The starting design is a nanobody (VHH) modelled against an HTH arsR-type domain-containing protein from the FCB group of bacteria. Its CDR2 rests against the target's helices, with CDR1 alongside and CDR3 running along the target's N-terminal stretch. All structures and effects described here come from computation, not experiment.

Target sequence: MDERQDWMETEEELAGVFQALSDPLRLRFLELLPKEKIREPISVCDLAKRLGVSQPNASHHLKILRSAGLIRCHKQGGCSYYQVDSDQVNTAMRHMEARLETV

Starting nanobody: QVQLQESGGGLVQAGGSLRLSCAASGRTSSIIAMGWFRQAPGKEREFVAAIKELGNKTNYADSVKGRFTISRDNAKNTVYLQMNSLKPEDTAVYYCAAGRSFGENRGPDYWGQGTQVTVSS

Computed backbone of the complex, before any changes:
């Protein structure tokens, strides 16, 4: 029976998260970005400096992570600040494990 | 191995609002999506709304689209149904449901006991 008649998580949805994670620089961004609420979130400029990359390159990679739902953007005073959405990262890992479980 | 507990039902006048909550407990690792069904007296249970955990993607029945909003609390394994602009035809027992799929070939794996919503004219 065709799975398209059921409303469920698609392969494209889960694969999109792993595609966003499939880059060494993006993994380093996730390690540097805050995982919990903090008083002083990290700007794109600071992230670029820490990793030795241009600000446009940093912005490009952060948009990929944001589009996959792995980071959130908070706007304050005209600045964009990013935080890891740990729930969504952990959810993707758990859902991959769930797909491998024997029924 | 998963328990679903609904709350927030009650009596409300037409045009009013209610917020339903459903908390999941137990072995929740197998839950990929959560949602709501409802059953009015003498009718078959019908789909209302669901949310996928990954990406927080939502699906709504046409009869409630624009009036109901489903959301989840990441930290509490809890899903909410905000019901606005309630009509007498929304009167039903509302059931929380959870699992891997919400469809014809595979429905939800777990069900709550239901909470009554009554909308008076």
């Amino acid at each position: 029976m065709d799975e398209r008649q059921d409303w469920m998580e698609t392969e494209e949805e889960l694969a999109g998260v792993f595609q966003a994670l499939s880059d060494p620089l993006r993994l380093r961004f996730l390690e540097l970005l805050p995982k919990e609420k903090i008083r002083e979130p990290i700007s794109v400029c600071d992230l670029a400096k820490r990793l030795g990359v241009s600000q446009p390159n940093a912005s490009h990679h952060l948009k990929i992570l944001r589009s996959a739902g792995l980071i959130r953007c908070h706007k304050q005073g005209g600045c964009s600040y990013y935080q890891v959405d740990s729930d969504q990262v952990n959810t993707a890992m758990r859902h991959m494990e769930a797909r491998l479980e024997t029924v | 191995q998963v328990q679903l507990q609904e709350s927030g039902g009650g009596l409300v006048q037409a045009g009013g609002s209610l917020r339903l909550s459903c908390a999941a407990s137990g072995r929740t690792s197998s839950i990929i999506a959560m949602g709501w069904f409802r059953q009015a007296p003498g009718k078959e249970r019908e789909f209302v709304a669901a949310i996928k955990e990954l990406g927080n993607k939502t699906n709504y029945a046409d009869s409630v689209k624009g009036r109901f909003t489903i959301s989840r609390d990441n930290a509490k394994n809890t899903v909410y149904l905000q019901m606005n602009s309630l009509k007498p035809e929304d009167t039903a027992v509302y059931y929380c449901a959870a699992g891997r799929s919400f469809g014809e070939n595979r429905g939800p794996d777990y069900w709550g006991q239901g909470t009554q919503v009554t909308v008076s004219s």

Residues are numbered sequentially along each chain, not by an antibody scheme. In the binder's CDR2, Leu54 nestles among target Leu14, Val17, Thr91 and Ala92. Binder Lys52 and Lys57 form salt bridges with target Glu13, while binder Glu53 pairs with target Arg94 and hydrogen-bonds to His95. Binder Ala50, Lys52 and Asn59 lie against target Trp7. Every change below is made to the binder, on the incumbent, meaning the best design so far.

How does the variant with Ile32→Phe, Gly103→Ser and Glu104→Lys compare with the incumbent in predicted affinity?

Result: It matches closely, so the starting design stays. In CDR1, Phe32 keeps target His95 and trades Glu9 for Thr10, Ala98 and Arg99. In CDR3, Ser103 remains peripheral, and Lys104 exchanges a backbone hydrogen bond to target Asp6 for packing on Gln5 and Trp7. The binder shifts, and gains and losses apparently cancel.

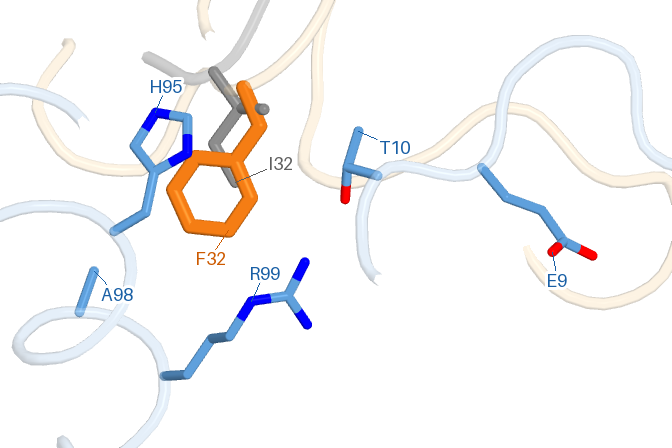
Ile32→Phe near target Glu9, Thr10, His95, Ala98 and Arg99, with the old side chain gray, the new one orange and target residues blue. Each close-up shows one of several predicted models, with close polar atoms joined by dashes; only those that persist from model to model count as bonds in the text.

Do Glu53→Tyr, Phe102→Leu and Asn105→Asp together improve predicted binding?

Result: No, they make it worse. Tyr53 retains the backbone bond to target Gln88 but loses the glutamate's links to Arg94 and His95. In CDR3, Leu102 rests on target Arg99 instead of pairing with the Trp7 backbone, and Asp105 lets go of target Asp6. The lost polar contacts may explain the decline, though no change is tested alone.

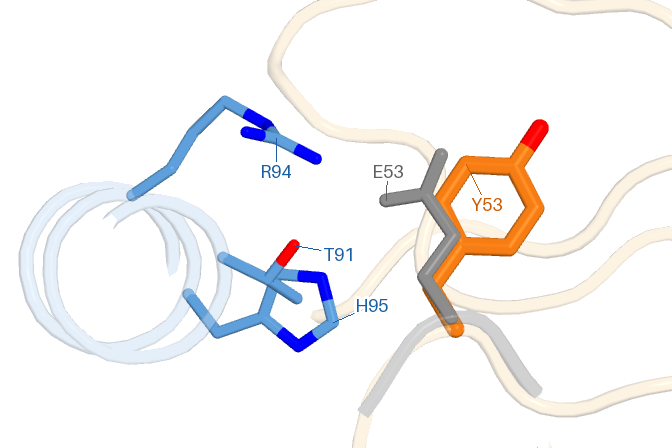
Glu53→Tyr beside target Thr91, Arg94 and His95.

What verdict would you give Ile31→Met, Asn59→Tyr, Ser101→Gly and Asn105→Pro?

Result: Strongly unfavourable; predicted binding drops sharply. In the incumbent these positions meet target Arg94, Trp7, Met8 and Asp6, respectively. The variant has no reliable modelled placement, so its contacts cannot be read. Proline lacks a backbone NH and restricts loop shape, which could disturb CDR3 near target Asp6.

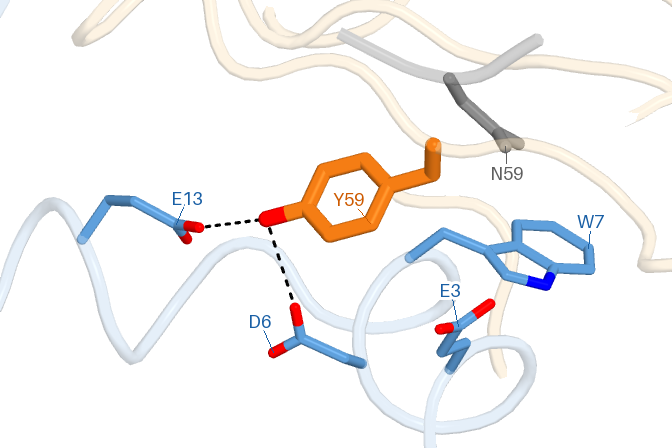
Asn59→Tyr with target Glu3, Asp6, Trp7 and Glu13.

Would dropping the variant with Leu54→Val, Asn56→Tyr, Asn105→Asp and Arg106→Gly mean missing a better binder?

Result: No; predicted binding declines steeply, and the pose becomes uncertain. Valine may be too short for the hydrophobic patch around target Leu14 that leucine fills. Binder Asn56 only grazes target Gln88, whereas Asn105 and Arg106 bond through their backbones to target Asp6, which an incoming aspartate might repel. These possibilities cannot be separated.

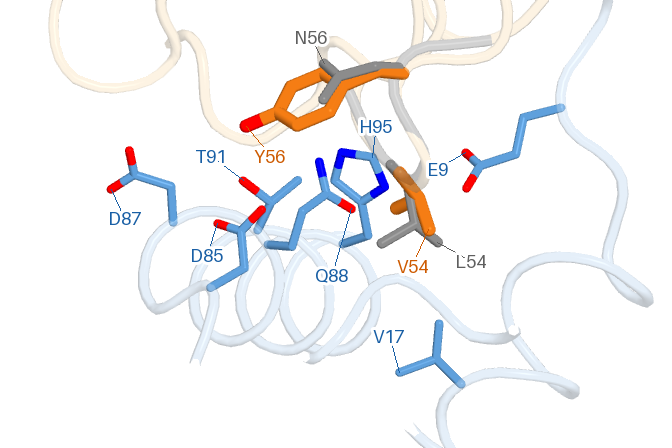
Leu54→Val and Asn56→Tyr amid target residues including Val17, Asp87, Gln88, Thr91 and His95.

If Lys52→Arg, Glu53→Asp and Phe102→Gly were adopted, would they be worth keeping?

Result: No, predicted binding declines. Arg52 preserves the salt bridge to target Glu13 but leaves Trp7. Asp53 keeps its charge yet loses target Arg94 and His95, suggesting that reach matters too. Gly102 makes no lasting contact, and as the binder moves, its framework releases target Asp87.

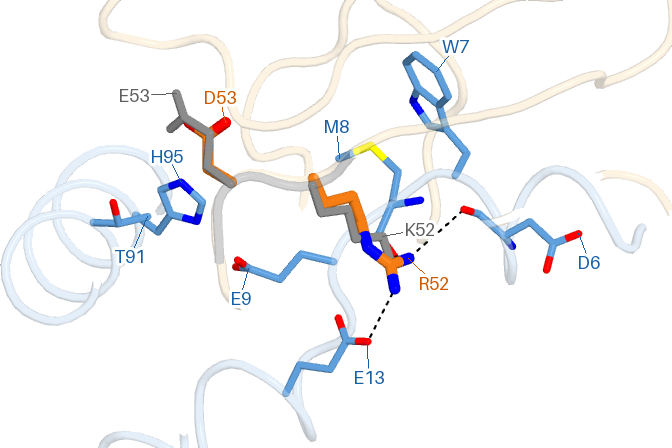
Lys52→Arg and Glu53→Asp with target residues including Trp7, Met8, Glu9, Glu13 and His95.

Is the variant with Ile32→Leu, Leu54→Tyr, Asn59→Tyr and Arg100→Lys predicted to be affinity-enhancing, affinity-reducing or neutral?

Result: Strongly affinity-reducing in the prediction, with no dependable pose. The original residues touch target Glu9 and His95, the Leu14 patch, Trp7 and the Ala98 backbone, respectively. A bulky tyrosine with its polar hydroxyl may fit the patch poorly, but any of the changes could contribute.

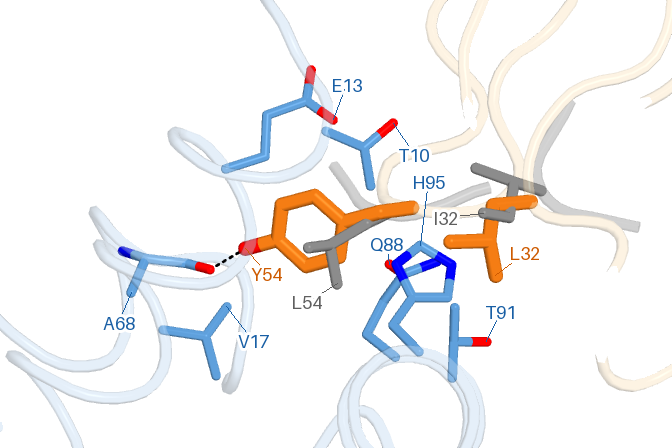
Leu54→Tyr and Ile32→Leu with target residues including Thr10, Glu13, Val17, Thr91 and His95.

How does the variant with Thr28→Glu, Ser29→Arg and Gly55→Leu compare with the incumbent?

Result: Its predicted affinity falls far short, and its placement is unresolved. Binder Thr28 and Ser29 in CDR1 merely brush target Arg94, while Gly55 in CDR2 makes a backbone hydrogen bond to target Gln88. Position 55 is the more closely engaged, but the new CDR1 charges cannot be ruled out.

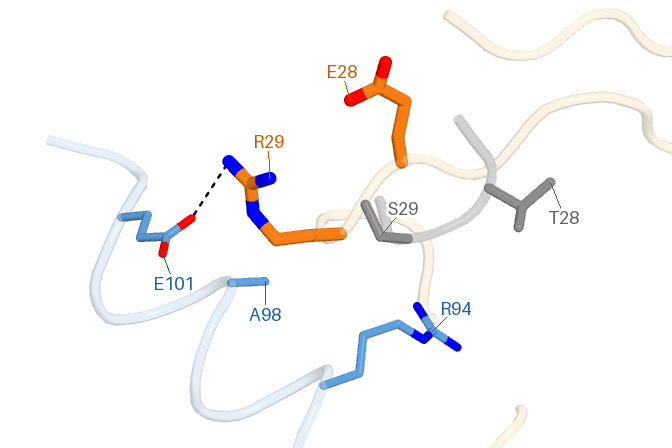
Ser29→Arg and Thr28→Glu near target Arg94, Ala98 and Glu101.

Does Gly55→Thr alone improve predicted binding?

Result: No, it makes it much worse, and no trustworthy pose emerges. Here the change is isolated. Threonine branches right next to the backbone and may strain the turn that meets target Gln88, although no new contacts are available to confirm this.

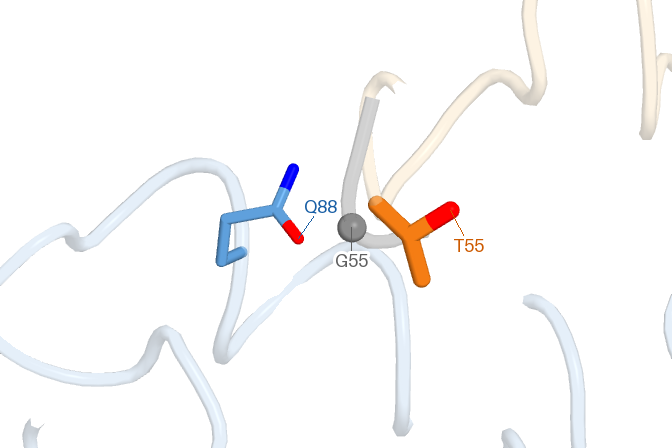
Gly55→Thr beside target Gln88, with the variant laid onto the earlier design's pose.

What verdict would you give Gly55→Lys, Arg100→Phe and Gly103→Ala?

Result: Favourable; predicted binding goes up, and this variant becomes the incumbent. Lys55 keeps the bond to target Gln88, lies along Ala68 and Gly69, and hydrogen-bonds to the Ser67 backbone. Glycine is therefore not essential: a long, unbranched chain with a polar tip may fit where threonine and leucine do not. Phe100 gives up arginine's bond to target Ala98 without a stable replacement, and Ala103 makes little contact. The pose also shifts, so credit belongs to the set.

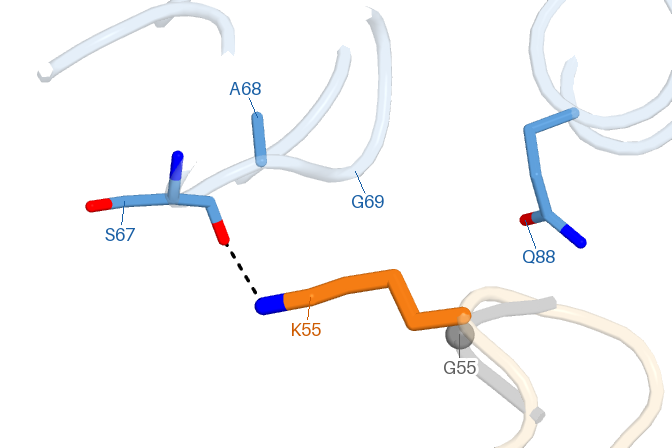
Gly55→Lys with target Ser67, Ala68, Gly69 and Gln88.

Would dropping Glu53→Leu from the panel mean missing a better binder?

Result: No; predicted binding declines greatly, leaving no credible pose. The incumbent's glutamate packs against target Thr91 and His95, pairs with Arg94 and hydrogen-bonds to His95. Leucine can supply packing but neither polar interaction. Together with the tyrosine and aspartate variants, this suggests the site needs both an acidic group and enough length.

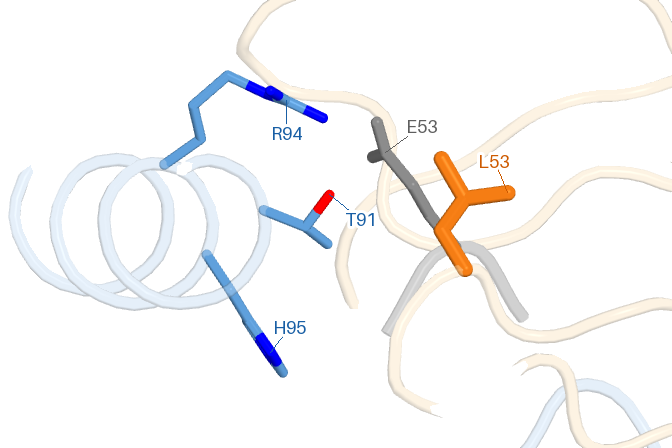
Glu53→Leu among target Thr91, Arg94 and His95.

If Ser30→Arg were adopted, would it be worth keeping?

Result: Not on this incumbent; predicted binding falls markedly. Serine in CDR1 has no persistent contact, and arginine gains a salt bridge with target Glu101. However, binder Glu53 and Phe102 stop packing on target His95, and binder Ala97 leaves Trp7. The peripheral charge pair seems to come at the expense of more central packing.

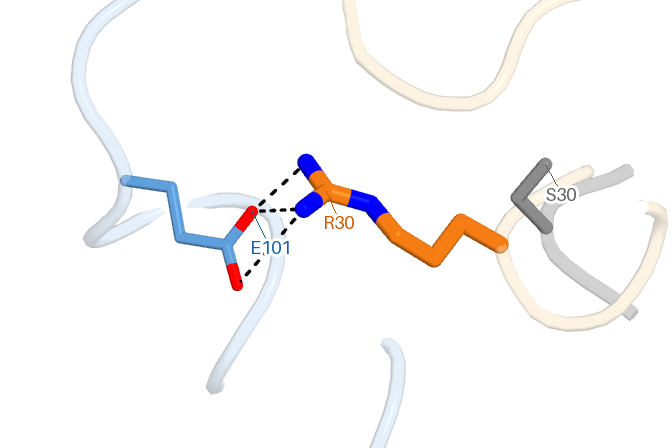
Ser30→Arg beside target Glu101.

Is Ala33→Ile predicted to be affinity-enhancing, affinity-reducing or neutral?

Result: Affinity-enhancing in the prediction, and it is carried forward. Alanine at this CDR1 position touches target Trp7, while isoleucine reaches Thr10 as well. The larger hydrophobic side chain probably fills spare room beside the tryptophan ring. The binder also resettles, with its framework Phe47 moving from target Asp6 to Arg4 and Met8.

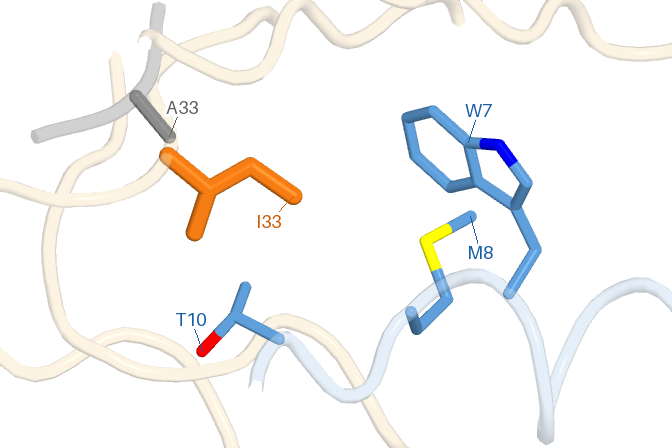
Ala33→Ile with target Trp7, Met8 and Thr10.

How does the variant with Ser30→Arg, Ile32→Gly, Asn105→Arg and Gly107→Pro compare with the incumbent?

Result: It outperforms the incumbent in predicted affinity and replaces it. Arg30 now hydrogen-bonds to the backbone of target Ala98, leaving Glu101 to pair with binder Arg27. Gly32 surrenders most of isoleucine's packing on target Thr10, His95 and Arg99, possibly letting CDR1 settle closer, since binder Ile31 gains a backbone bond to His95. Arg105 turns a glancing contact with target Glu9 into a salt bridge, while Pro107 stays clear of the target. No single change can claim the gain, but the effect of Arg30 appears to depend on its surroundings.

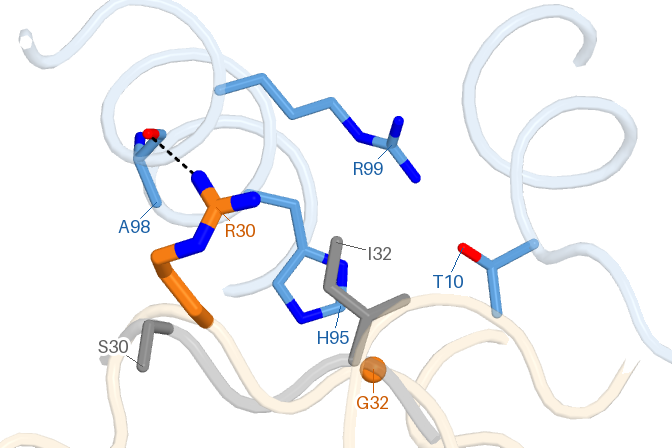
Ile32→Gly and Ser30→Arg with target Thr10, His95, Ala98 and Arg99.

Does Ser101→Gly improve predicted binding?

Result: No, it makes it worse. Serine in CDR3 rests on target Glu9, whereas glycine only skims Met8 and Glu9. Binder Phe100, by now packed on target His95 and Ala98, loses those contacts, and binder Leu54 also leaves His95. Added flexibility may loosen the loop.

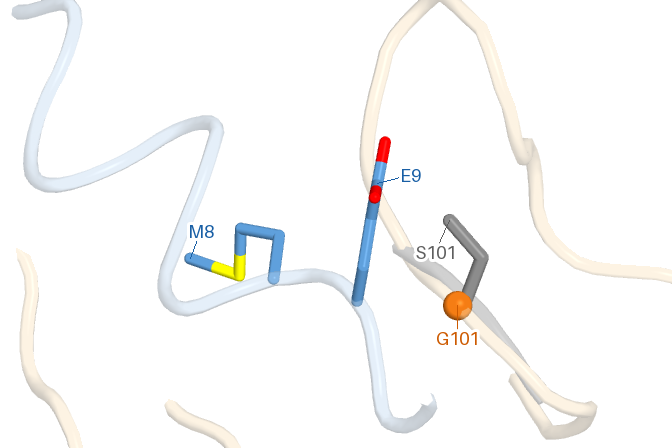
Ser101→Gly near target Met8 and Glu9.

What verdict would you give Arg27→Lys, Phe100→Asn, Phe102→Trp and Ala103→Val?

Result: Strongly unfavourable; predicted binding goes far down, and the pose is undetermined. In the incumbent, Arg27 pairs with target Glu101, Phe102 lies along Met8, and Ala103 touches Glu9. Phe100 bonds through its backbone to target Thr10 and packs on His95, Ala98 and Arg99. Asparagine could hardly replace that ring, and the larger residues at 102 and 103 may crowd the loop, but the cause is not isolated.

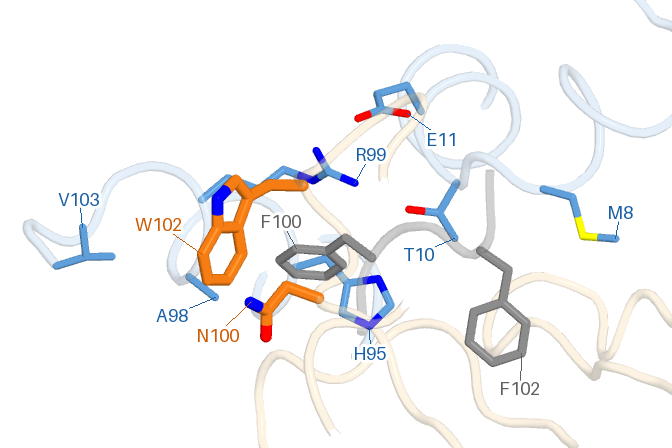
Phe100→Asn and Phe102→Trp laid onto the earlier design's pose, near target residues including Met8, Thr10, His95, Ala98 and Arg99.

Would dropping the variant with Lys52→Ile, Asn59→Phe and Phe100→Arg mean missing a better binder?

Result: No; predicted binding declines severely. Ile52 still touches target Thr10 and Glu13 but forfeits the Glu13 salt bridge and the hydrogen bonds to the Trp7 and Glu9 backbones. Phe59 adds contact with target Met8, yet binder Ile33 and Ala50 come off Trp7. Arg100 keeps the Thr10 bonds and gains one to target Ala98, but loses His95 and brings positive charge near Arg99. Lost anchoring and repulsion may both contribute.

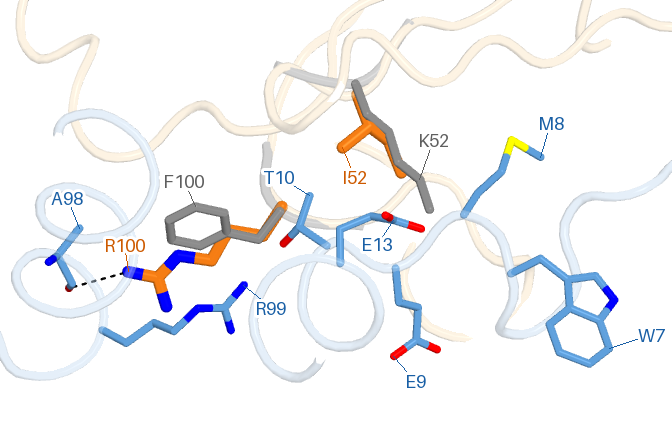
Phe100→Arg and Lys52→Ile with target residues including Trp7, Glu9, Thr10, Glu13, Ala98 and Arg99.

The best design overall carries Ser30→Arg, Ile32→Gly, Ala33→Ile, Gly55→Lys, Arg100→Phe, Gly103→Ala, Asn105→Arg and Gly107→Pro. It is predicted to bind far better than the start, with a confidently modelled interface.

Final nanobody: QVQLQESGGGLVQAGGSLRLSCAASGRTSRIGIMGWFRQAPGKEREFVAAIKELKNKTNYADSVKGRFTISRDNAKNTVYLQMNSLKPEDTAVYYCAAGFSFAERRPPDYWGQGTQVTVSS

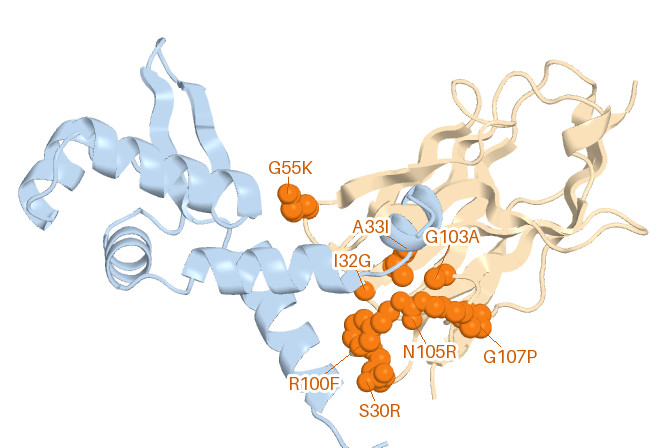
The whole final complex, with the target pale blue, the binder pale orange and side chains that differ from the start as orange spheres.

For this target, the predictions favour a firmly anchored CDR2: leucine at 54 in the patch around target Leu14, Thr91 and Ala92, glutamate at 53 toward His95, and lysines at 52 and 57 against Glu13. Lysine at 55, reaching target Ser67, also belongs to the best combination. Around target Trp7 and Thr10, hydrophobic isoleucine at binder position 33 is the clearest individual gain. In CDR3, the predictions favour keeping serine at 101 between phenylalanines at 100 and 102, whose backbones pair with target Thr10 and Met8. Arginines at binder positions 27, 105 and 106 complement target Glu101, Glu9 and Glu11.

The predictions argue against leucine at 53, threonine at 55 and glycine at 101, each unfavourable alone. Less directly, they discourage resizing Leu54, removing the charge at 52, or putting tyrosine or phenylalanine at 59. Arginine at 30 is favoured only alongside other changes, a sign that a new salt bridge at the rim may be a poor trade for packing on target Trp7 and His95.